# Refining a minibinder against a WYL domain-containing protein

The target is a WYL domain-containing protein from Bacteroidales, and the chain used here may be a single domain of it. Its binding site combines a stretch of strands, where hydrophobic and basic side chains mingle, with a neighboring helical region.

Target sequence: MTTLEKYIWVVNALYRAGSHGLSLKELSDKWERDESISYGEPLPRQTFNRWKDNILMSLGVNIYCRLKGGYRYYISNPECLANGELLRWLLDTYSTANTLSQNTLLKDRILVEEIPSSRHFLTDIVDAMKGNNVIMATYRNFHYKNSYTFPIAPYCLKMFQKRWYVLALSINEDRLRIYGLDRFENIEITKDHFKFP

Starting minibinder, 85 residues: HMTEEELLDAMFEIYEKIVNGEGDDEDDGGAVLTNSEILKMWFLLDDMEDGTYDEEDAEEILEALGDSKNPKVQEFYDLLVEFSQ

The binder's helix 1 lies along target Phe160 and Ile178, while helix 3 runs from target Leu176 past Lys158 to Thr3 and Trp51. All structures and binding outcomes described here are computational predictions, not measurements. Each variant carries two replacements in the binder and is compared with the template, the best design up to that point.

## 1. F12V and D47P

Binder Phe12, in helix 1, rests against target Lys158, Phe160 and Tyr165, and binder Asp47, in helix 3, forms a salt bridge with target Lys6. With both replaced, predicted affinity falls. Val12 touches target Phe160 and Arg163, Pro47 has no lasting partner, and the binder moves. Valine probably fills the aromatic ring's space poorly, and proline may strain the helix.

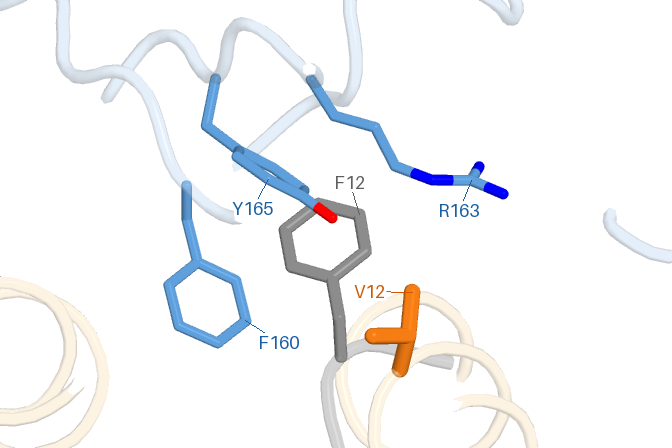
F12V near target Phe160, Arg163 and Tyr165, with the old binder overlaid on the new pose (old side chain gray, new orange, target residues blue). Dashes in these pictures mark polar contacts in a single prediction; some don't hold up in repeat predictions, and the text doesn't count them.

## 2. E5L and T52D

Binder Glu5, in helix 1, only grazes target Met57, while the binder's loop residue Thr52 hydrogen-bonds to target Lys6. The pair is predicted to be neutral, and the template stays. Leu5 brushes target Asn54, and Asp52 makes no stable contact despite having a charge complementary to lysine. Neither original contact appears essential.

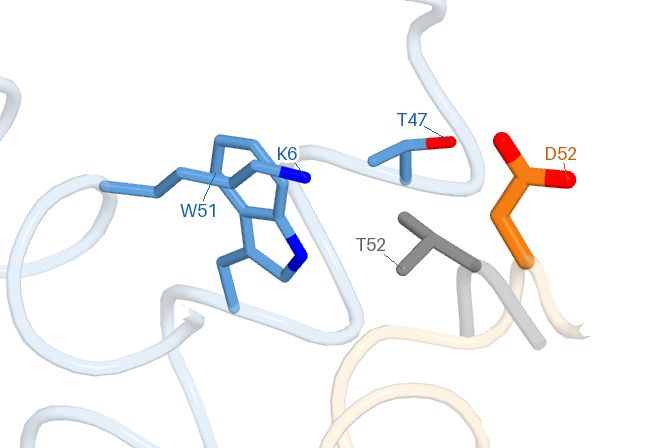
T52D with target Lys6, Thr47 and Trp51.

## 3. N20Y and D50W

Binder Asn20, in helix 1, hydrogen-bonds to the backbone of target Ile178. Binder Asp50, in helix 3, sits among target Thr3, Tyr7 and Trp51 and pairs with target Lys6. This variant underperforms in silico. Tyr20 bonds through its backbone to target Arg177, and Trp50 lies against target Thr3, Tyr7 and Ser58 without the aspartate's polar contacts. The binder is displaced, perhaps to accommodate the large indole ring.

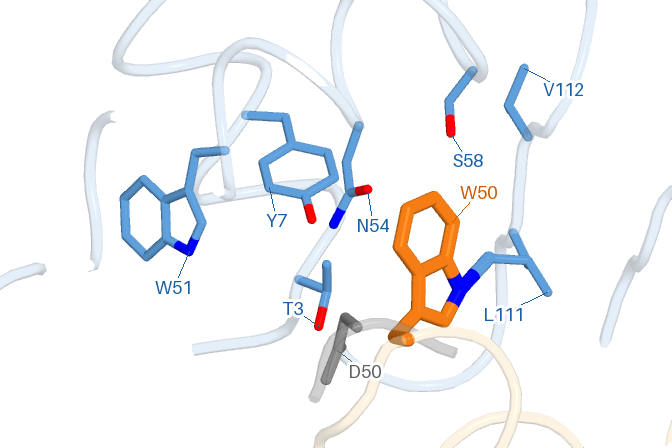
D50W among target residues including Thr3, Tyr7, Trp51 and Ser58.

## 4. A31W and G51D

Two binder loop residues, Ala31 and Gly51, lightly touch target Arg175 and Arg50, respectively. Predicted affinity is essentially unchanged, and neither replacement is kept. Trp31 leans on target Arg175, Asp51 finds no steady partner, and binder Asp46 loses contacts with target Thr3. Any gain at the rim may be offset by that loss.

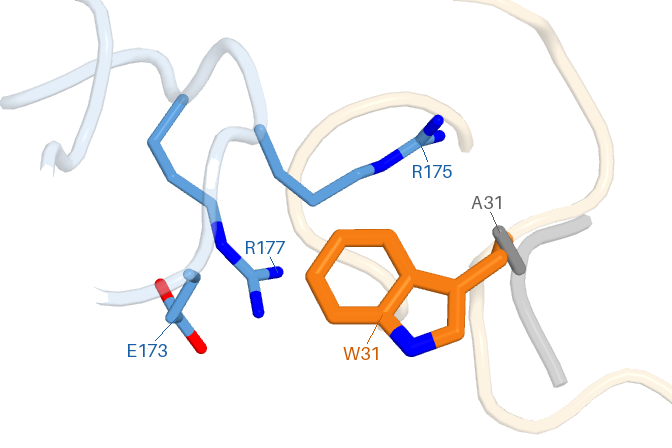
A31W beside target Glu173, Arg175 and Arg177.

## 5. F12W and G21A

Binder Phe12 contacts target Lys158, Phe160 and Tyr165, and Gly21, in the loop after helix 1, just reaches target Arg177. Predicted affinity rises, and this variant becomes the template. Trp12 lies against target Lys158 and Phe160, while Ala21 has no consistent contact. A broader ring may cover this patch better, but the contacts do not explain the gain: binder Asp46 and Asp47 even lose their salt bridges.

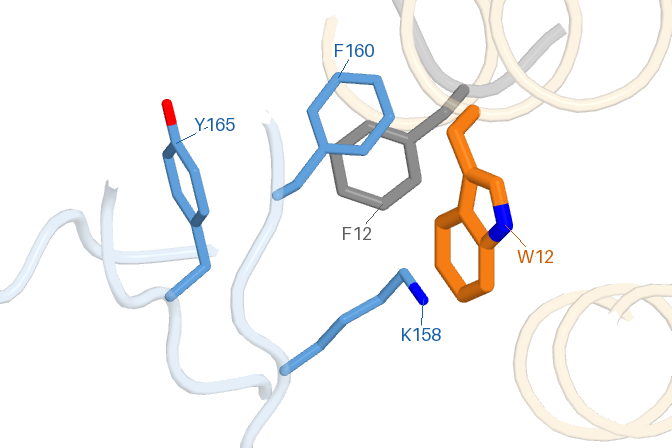
F12W with target Lys158, Phe160 and Tyr165.

## 6. V32T and F43L

Binder Val32 occupies a loop with no regular target contact, and Phe43, in helix 3, touches target Cys156. The variant performs about as well as the template in silico and is set aside. Thr32 skims target Arg175, and Leu43 loses hold of the target, suggesting that the ring at position 43 contributes little.

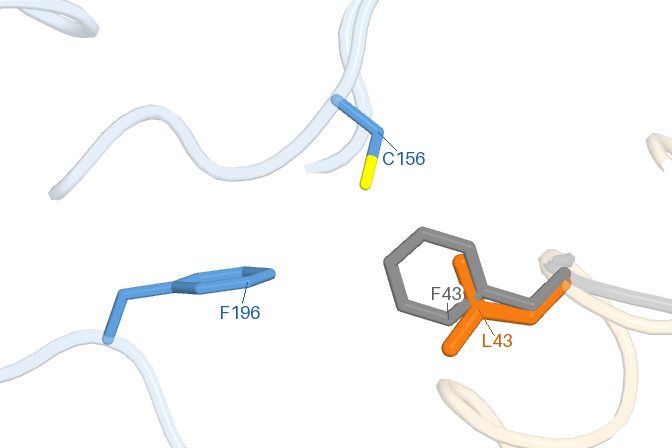
F43L near target Cys156 and Phe196.

## 7. E49N and D50R

In binder helix 3, Glu49 forms a salt bridge with target Lys158, and Asp50 engages target Thr3, Lys6 and Trp51. Predicted affinity is far lower after these replacements. Neither new residue holds a contact, and the binder changes position. Removing two negative charges and adding a positive one probably suits these target lysines poorly.

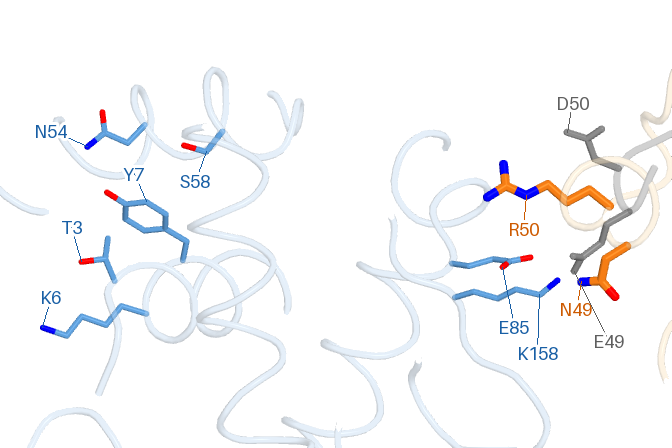
E49N and D50R with target residues including Thr3, Lys6, Asn54 and Lys158.

## 8. W12E and D50Y

Binder Trp12 covers target Lys158 and Phe160, while binder Asp50 ties helix 3 to target Thr3, Lys6 and Trp51. The combination is predicted to be strongly deleterious. In an altered pose, Glu12 still touches target Phe160 and pairs with target Lys158, but binder Glu49 loses its bridge to that lysine, and Tyr50 is disengaged. An exchanged salt bridge seemingly cannot make up for the lost ring and helix 3 contacts.

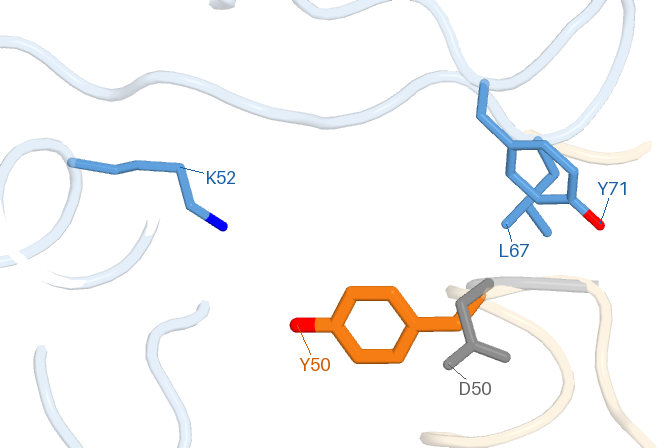
D50Y with target Lys52, Leu67 and Tyr71, the old binder superimposed on the new pose.

## 9. W12Q and M48D

Binder Trp12, seated on target Lys158 and Phe160, is replaced together with Met48, a helix 3 residue in faint contact with target Arg50. Predicted affinity falls sharply. The binder adopts a different pose, with Gln12 against target Gln161 and hydrogen-bonded to target Tyr165, and Asp48 unpartnered. Loss of the aromatic surface is a plausible cause, though M48D may contribute.

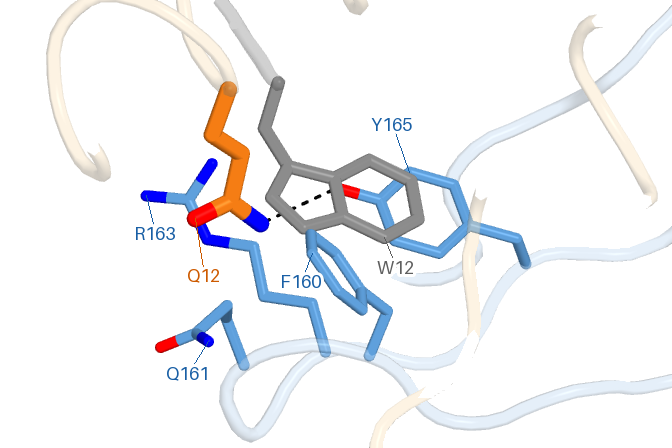
W12Q with target Phe160, Gln161, Arg163 and Tyr165, the old binder overlaid on the new pose.

## 10. V19Q and E22A

Binder Val19, in helix 1, nestles against target Arg177 and Ile178, and Glu22, in the following loop, forms a salt bridge with target Arg175. The variant underperforms by a wide margin in silico. Gln19 retains only target Ile178, Ala22 scarcely reaches target Arg177, and binder Asn20 loses its hydrogen bond. Poorer nonpolar packing and the missing charge pair could both matter.

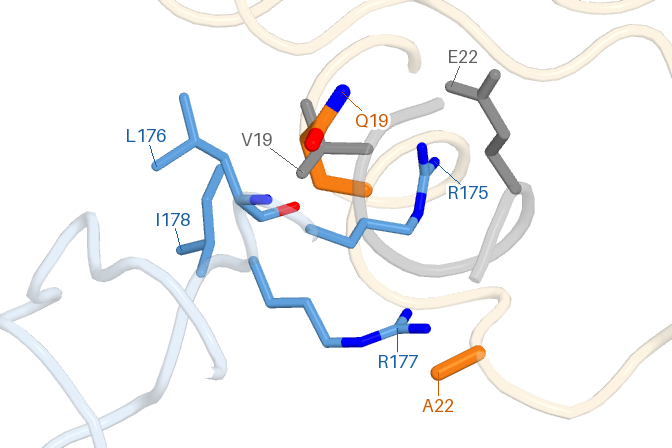
V19Q and E22A along target Arg175, Leu176, Arg177 and Ile178.

## 11. V19A and F43W

Binder Val19 touches target Arg177 and Ile178, and binder Phe43 touches target Cys156. Here predicted affinity is lower than the template's. Trp43 adds contact with target Phe196. Ala19 keeps target Ile178 and gains a backbone hydrogen bond to target Arg175, but no longer rests on target Arg177. Valine's branched shape may be worth more than these additions, although its effect is not isolated.

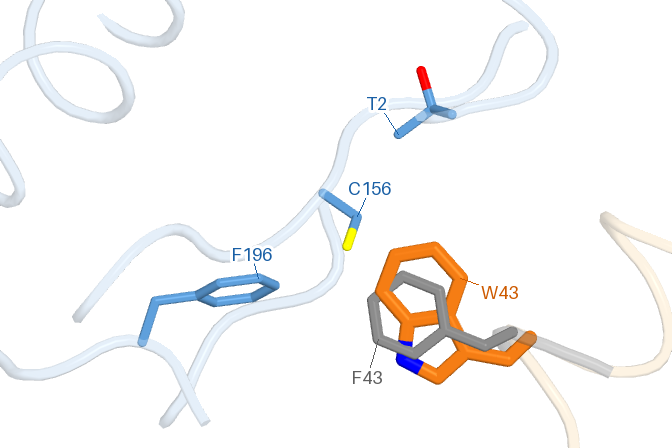
F43W beside target Thr2, Cys156 and Phe196.

## 12. D9K and Y15R

Within binder helix 1, Asp9 lies against target Phe160 and Tyr15 against target Ile178. Predicted affinity falls steeply. Lys9 contacts target Phe160 and Gln161, Arg15 hardly meets target Ile178, and binder Glu13 loses its hydrogen bond to target Gln161. The likely costs are reduced cover of the isoleucine and extra positive charge facing an already basic surface.

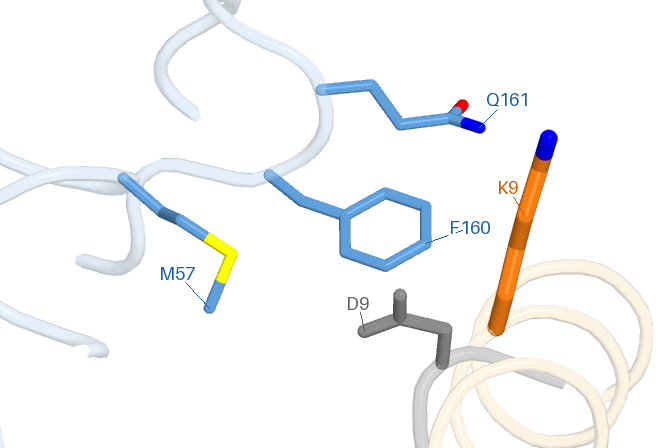
D9K with target Met57, Phe160 and Gln161.

## 13. W42Y and E49R

Binder Trp42, in helix 3, is surrounded by target Cys156, Leu157, Lys158, Leu167 and Ile178, and binder Glu49 pairs with that same lysine. These replacements are predicted to be deleterious. Tyr42 hydrogen-bonds to the backbone of target Leu157 but loses target Ile178, Arg49 sits close to target Lys158, and the binder slips from its position. Charge repulsion and a smaller ring are both reasonable explanations.

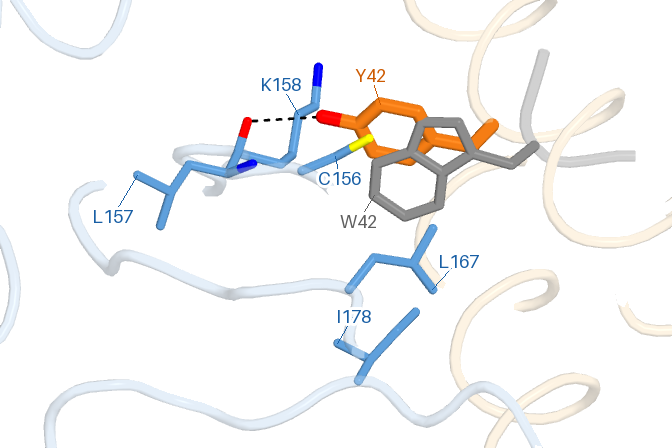
W42Y among target Cys156, Leu157, Lys158, Leu167 and Ile178.

## 14. E5S and N35E

Binder Glu5 has no persistent target contact, whereas Asn35, in helix 3, hydrogen-bonds to the backbone of target Asp174 and Leu176. Predicted affinity is lower for this pair. Ser5 stays off the target, and Glu35 touches target Leu176 without those bonds. Unlike an amide, a charged carboxylate cannot donate a hydrogen bond, which may explain part of the loss.

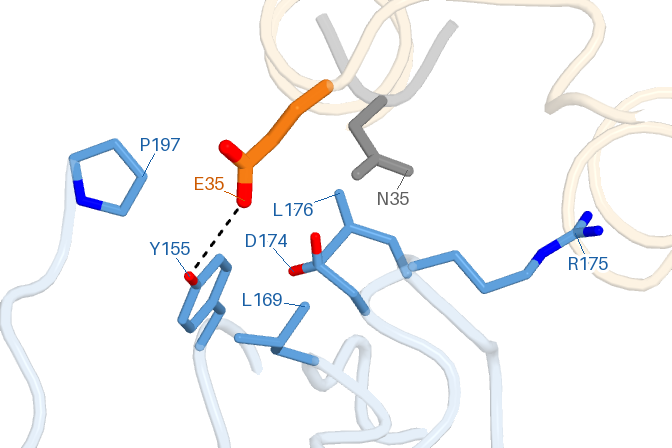
N35E near target residues including Asp174, Arg175 and Leu176.

## 15. E22K and N35Q

Binder Glu22 pairs with target Arg175, and binder Asn35 grips the target backbone on either side of that arginine. In silico, the variant underperforms the template. Lys22 has no stable partner, and Gln35 keeps the hydrogen bond to target Asp174 but not to Leu176. Together with variant 14, this suggests that asparagine's shorter reach fits best, though the charge reversal may also hurt.

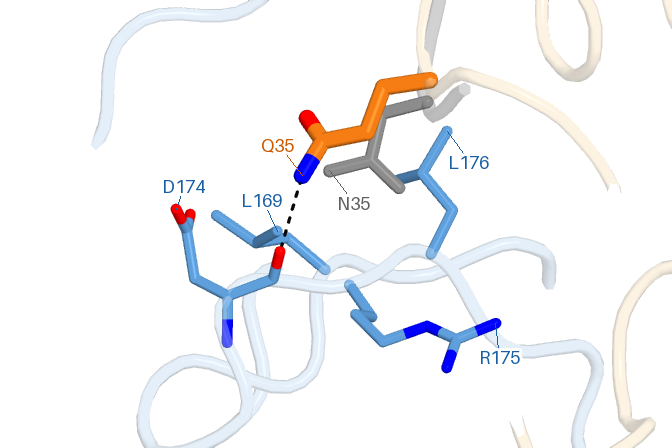
N35Q with target Leu169, Asp174, Arg175 and Leu176.

## 16. E13I and D50S

Binder Glu13, in helix 1, touches target Phe160 and hydrogen-bonds to target Gln161. Binder Asp50 contacts target Thr3, Lys6 and Trp51. Predicted affinity is higher, and both replacements enter the template. Ile13 rests on target Phe160, while Ser50 fits against target Thr3 and Trp51 and keeps the backbone hydrogen bond to the latter. Its salt bridge is gone, but binder Thr52 now bonds to target Lys6. Isoleucine may suit the phenyl ring better, and serine may fit more easily; their effects cannot be separated.

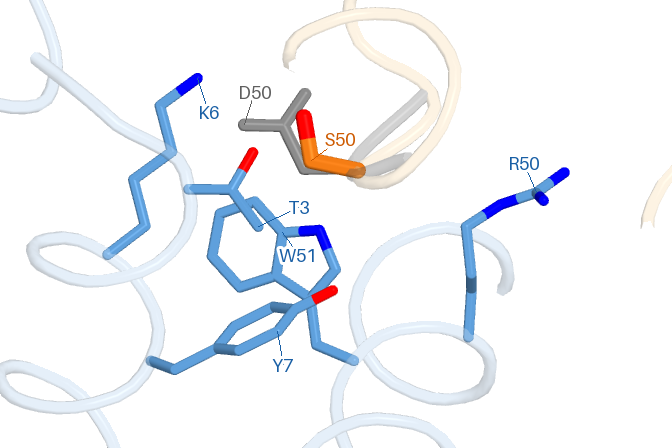
D50S with target Thr3, Lys6, Tyr7, Arg50 and Trp51.

## 17. E16M and S50D

Binder Glu16, in helix 1, contacts target Ile178, and binder Ser50 adjoins target Thr3 and Trp51. Predicted affinity holds roughly level, so the template is retained. Met16 extends onto target Phe160 and Tyr165, and Asp50 recovers its salt bridge with target Lys6. Backbone hydrogen bonds from the binder to target Arg177 disappear, possibly cancelling these gains.

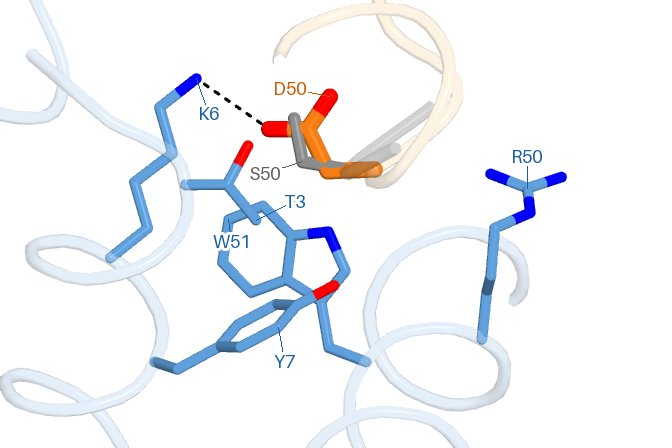
S50D beside target Thr3, Lys6, Tyr7, Arg50 and Trp51.

## 18. E4D and E49D

Binder Glu4, in helix 1, and Glu49, in helix 3, form salt bridges with target Arg50 and Lys158, respectively. Shortening both is predicted to be neutral, and the template stands. Asp4 loses its partner, but Asp49 still pairs with target Lys158. The bridge from position 4 seems dispensable, and charge probably matters more than length at position 49.

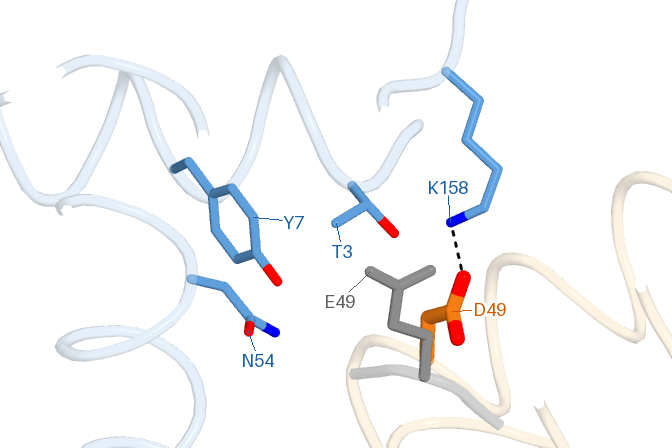
E49D with target Thr3, Tyr7, Asn54 and Lys158.

## What the target wants from a binder

The best design overall is variant 16, which carries F12W, E13I, G21A and D50S. It outperforms the starting design in silico, and its interface is predicted with confidence.

Final sequence: HMTEEELLDAMWIIYEKIVNAEGDDEDDGGAVLTNSEILKMWFLLDDMESGTYDEEDAEEILEALGDSKNPKVQEFYDLLVEFSQ

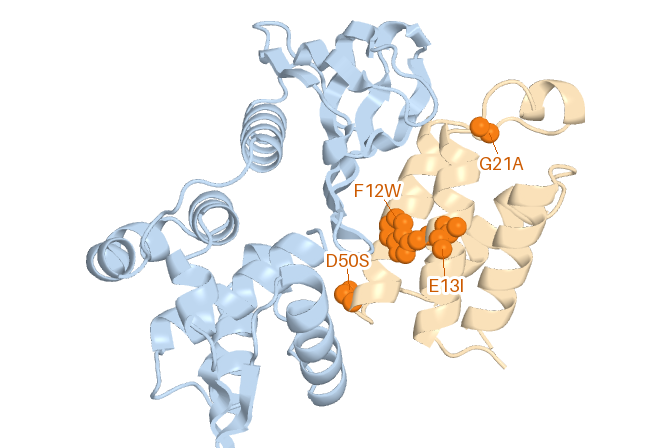
The final complex, with the target pale blue, the binder pale orange and side chains that differ from the start as orange spheres.

Because replacements come in pairs, preferences at single positions are inferences. On binder helix 1, the predictions favor a largely nonpolar face over target Phe160 and Ile178: a large aromatic at position 12, isoleucine at 13, tyrosine at 15 and valine at 19. On helix 3, they favor Trp42 against the target's strands and Asn35, whose short amide bonds to the target backbone. They also favor an acid at binder position 49, opposite target Lys158, and probably at 22, near target Arg175. Binder position 50 does best with a compact polar residue, serine or aspartate.

Binder positions 4, 5, 31, 32, 43, 51 and 52 appear more tolerant, and additional contacts alone do not ensure higher predicted affinity. The predictions argue against small or polar residues at 12, longer side chains at 35, bulky ones at 50, proline at 47, and new positive charges facing this lysine- and arginine-rich site.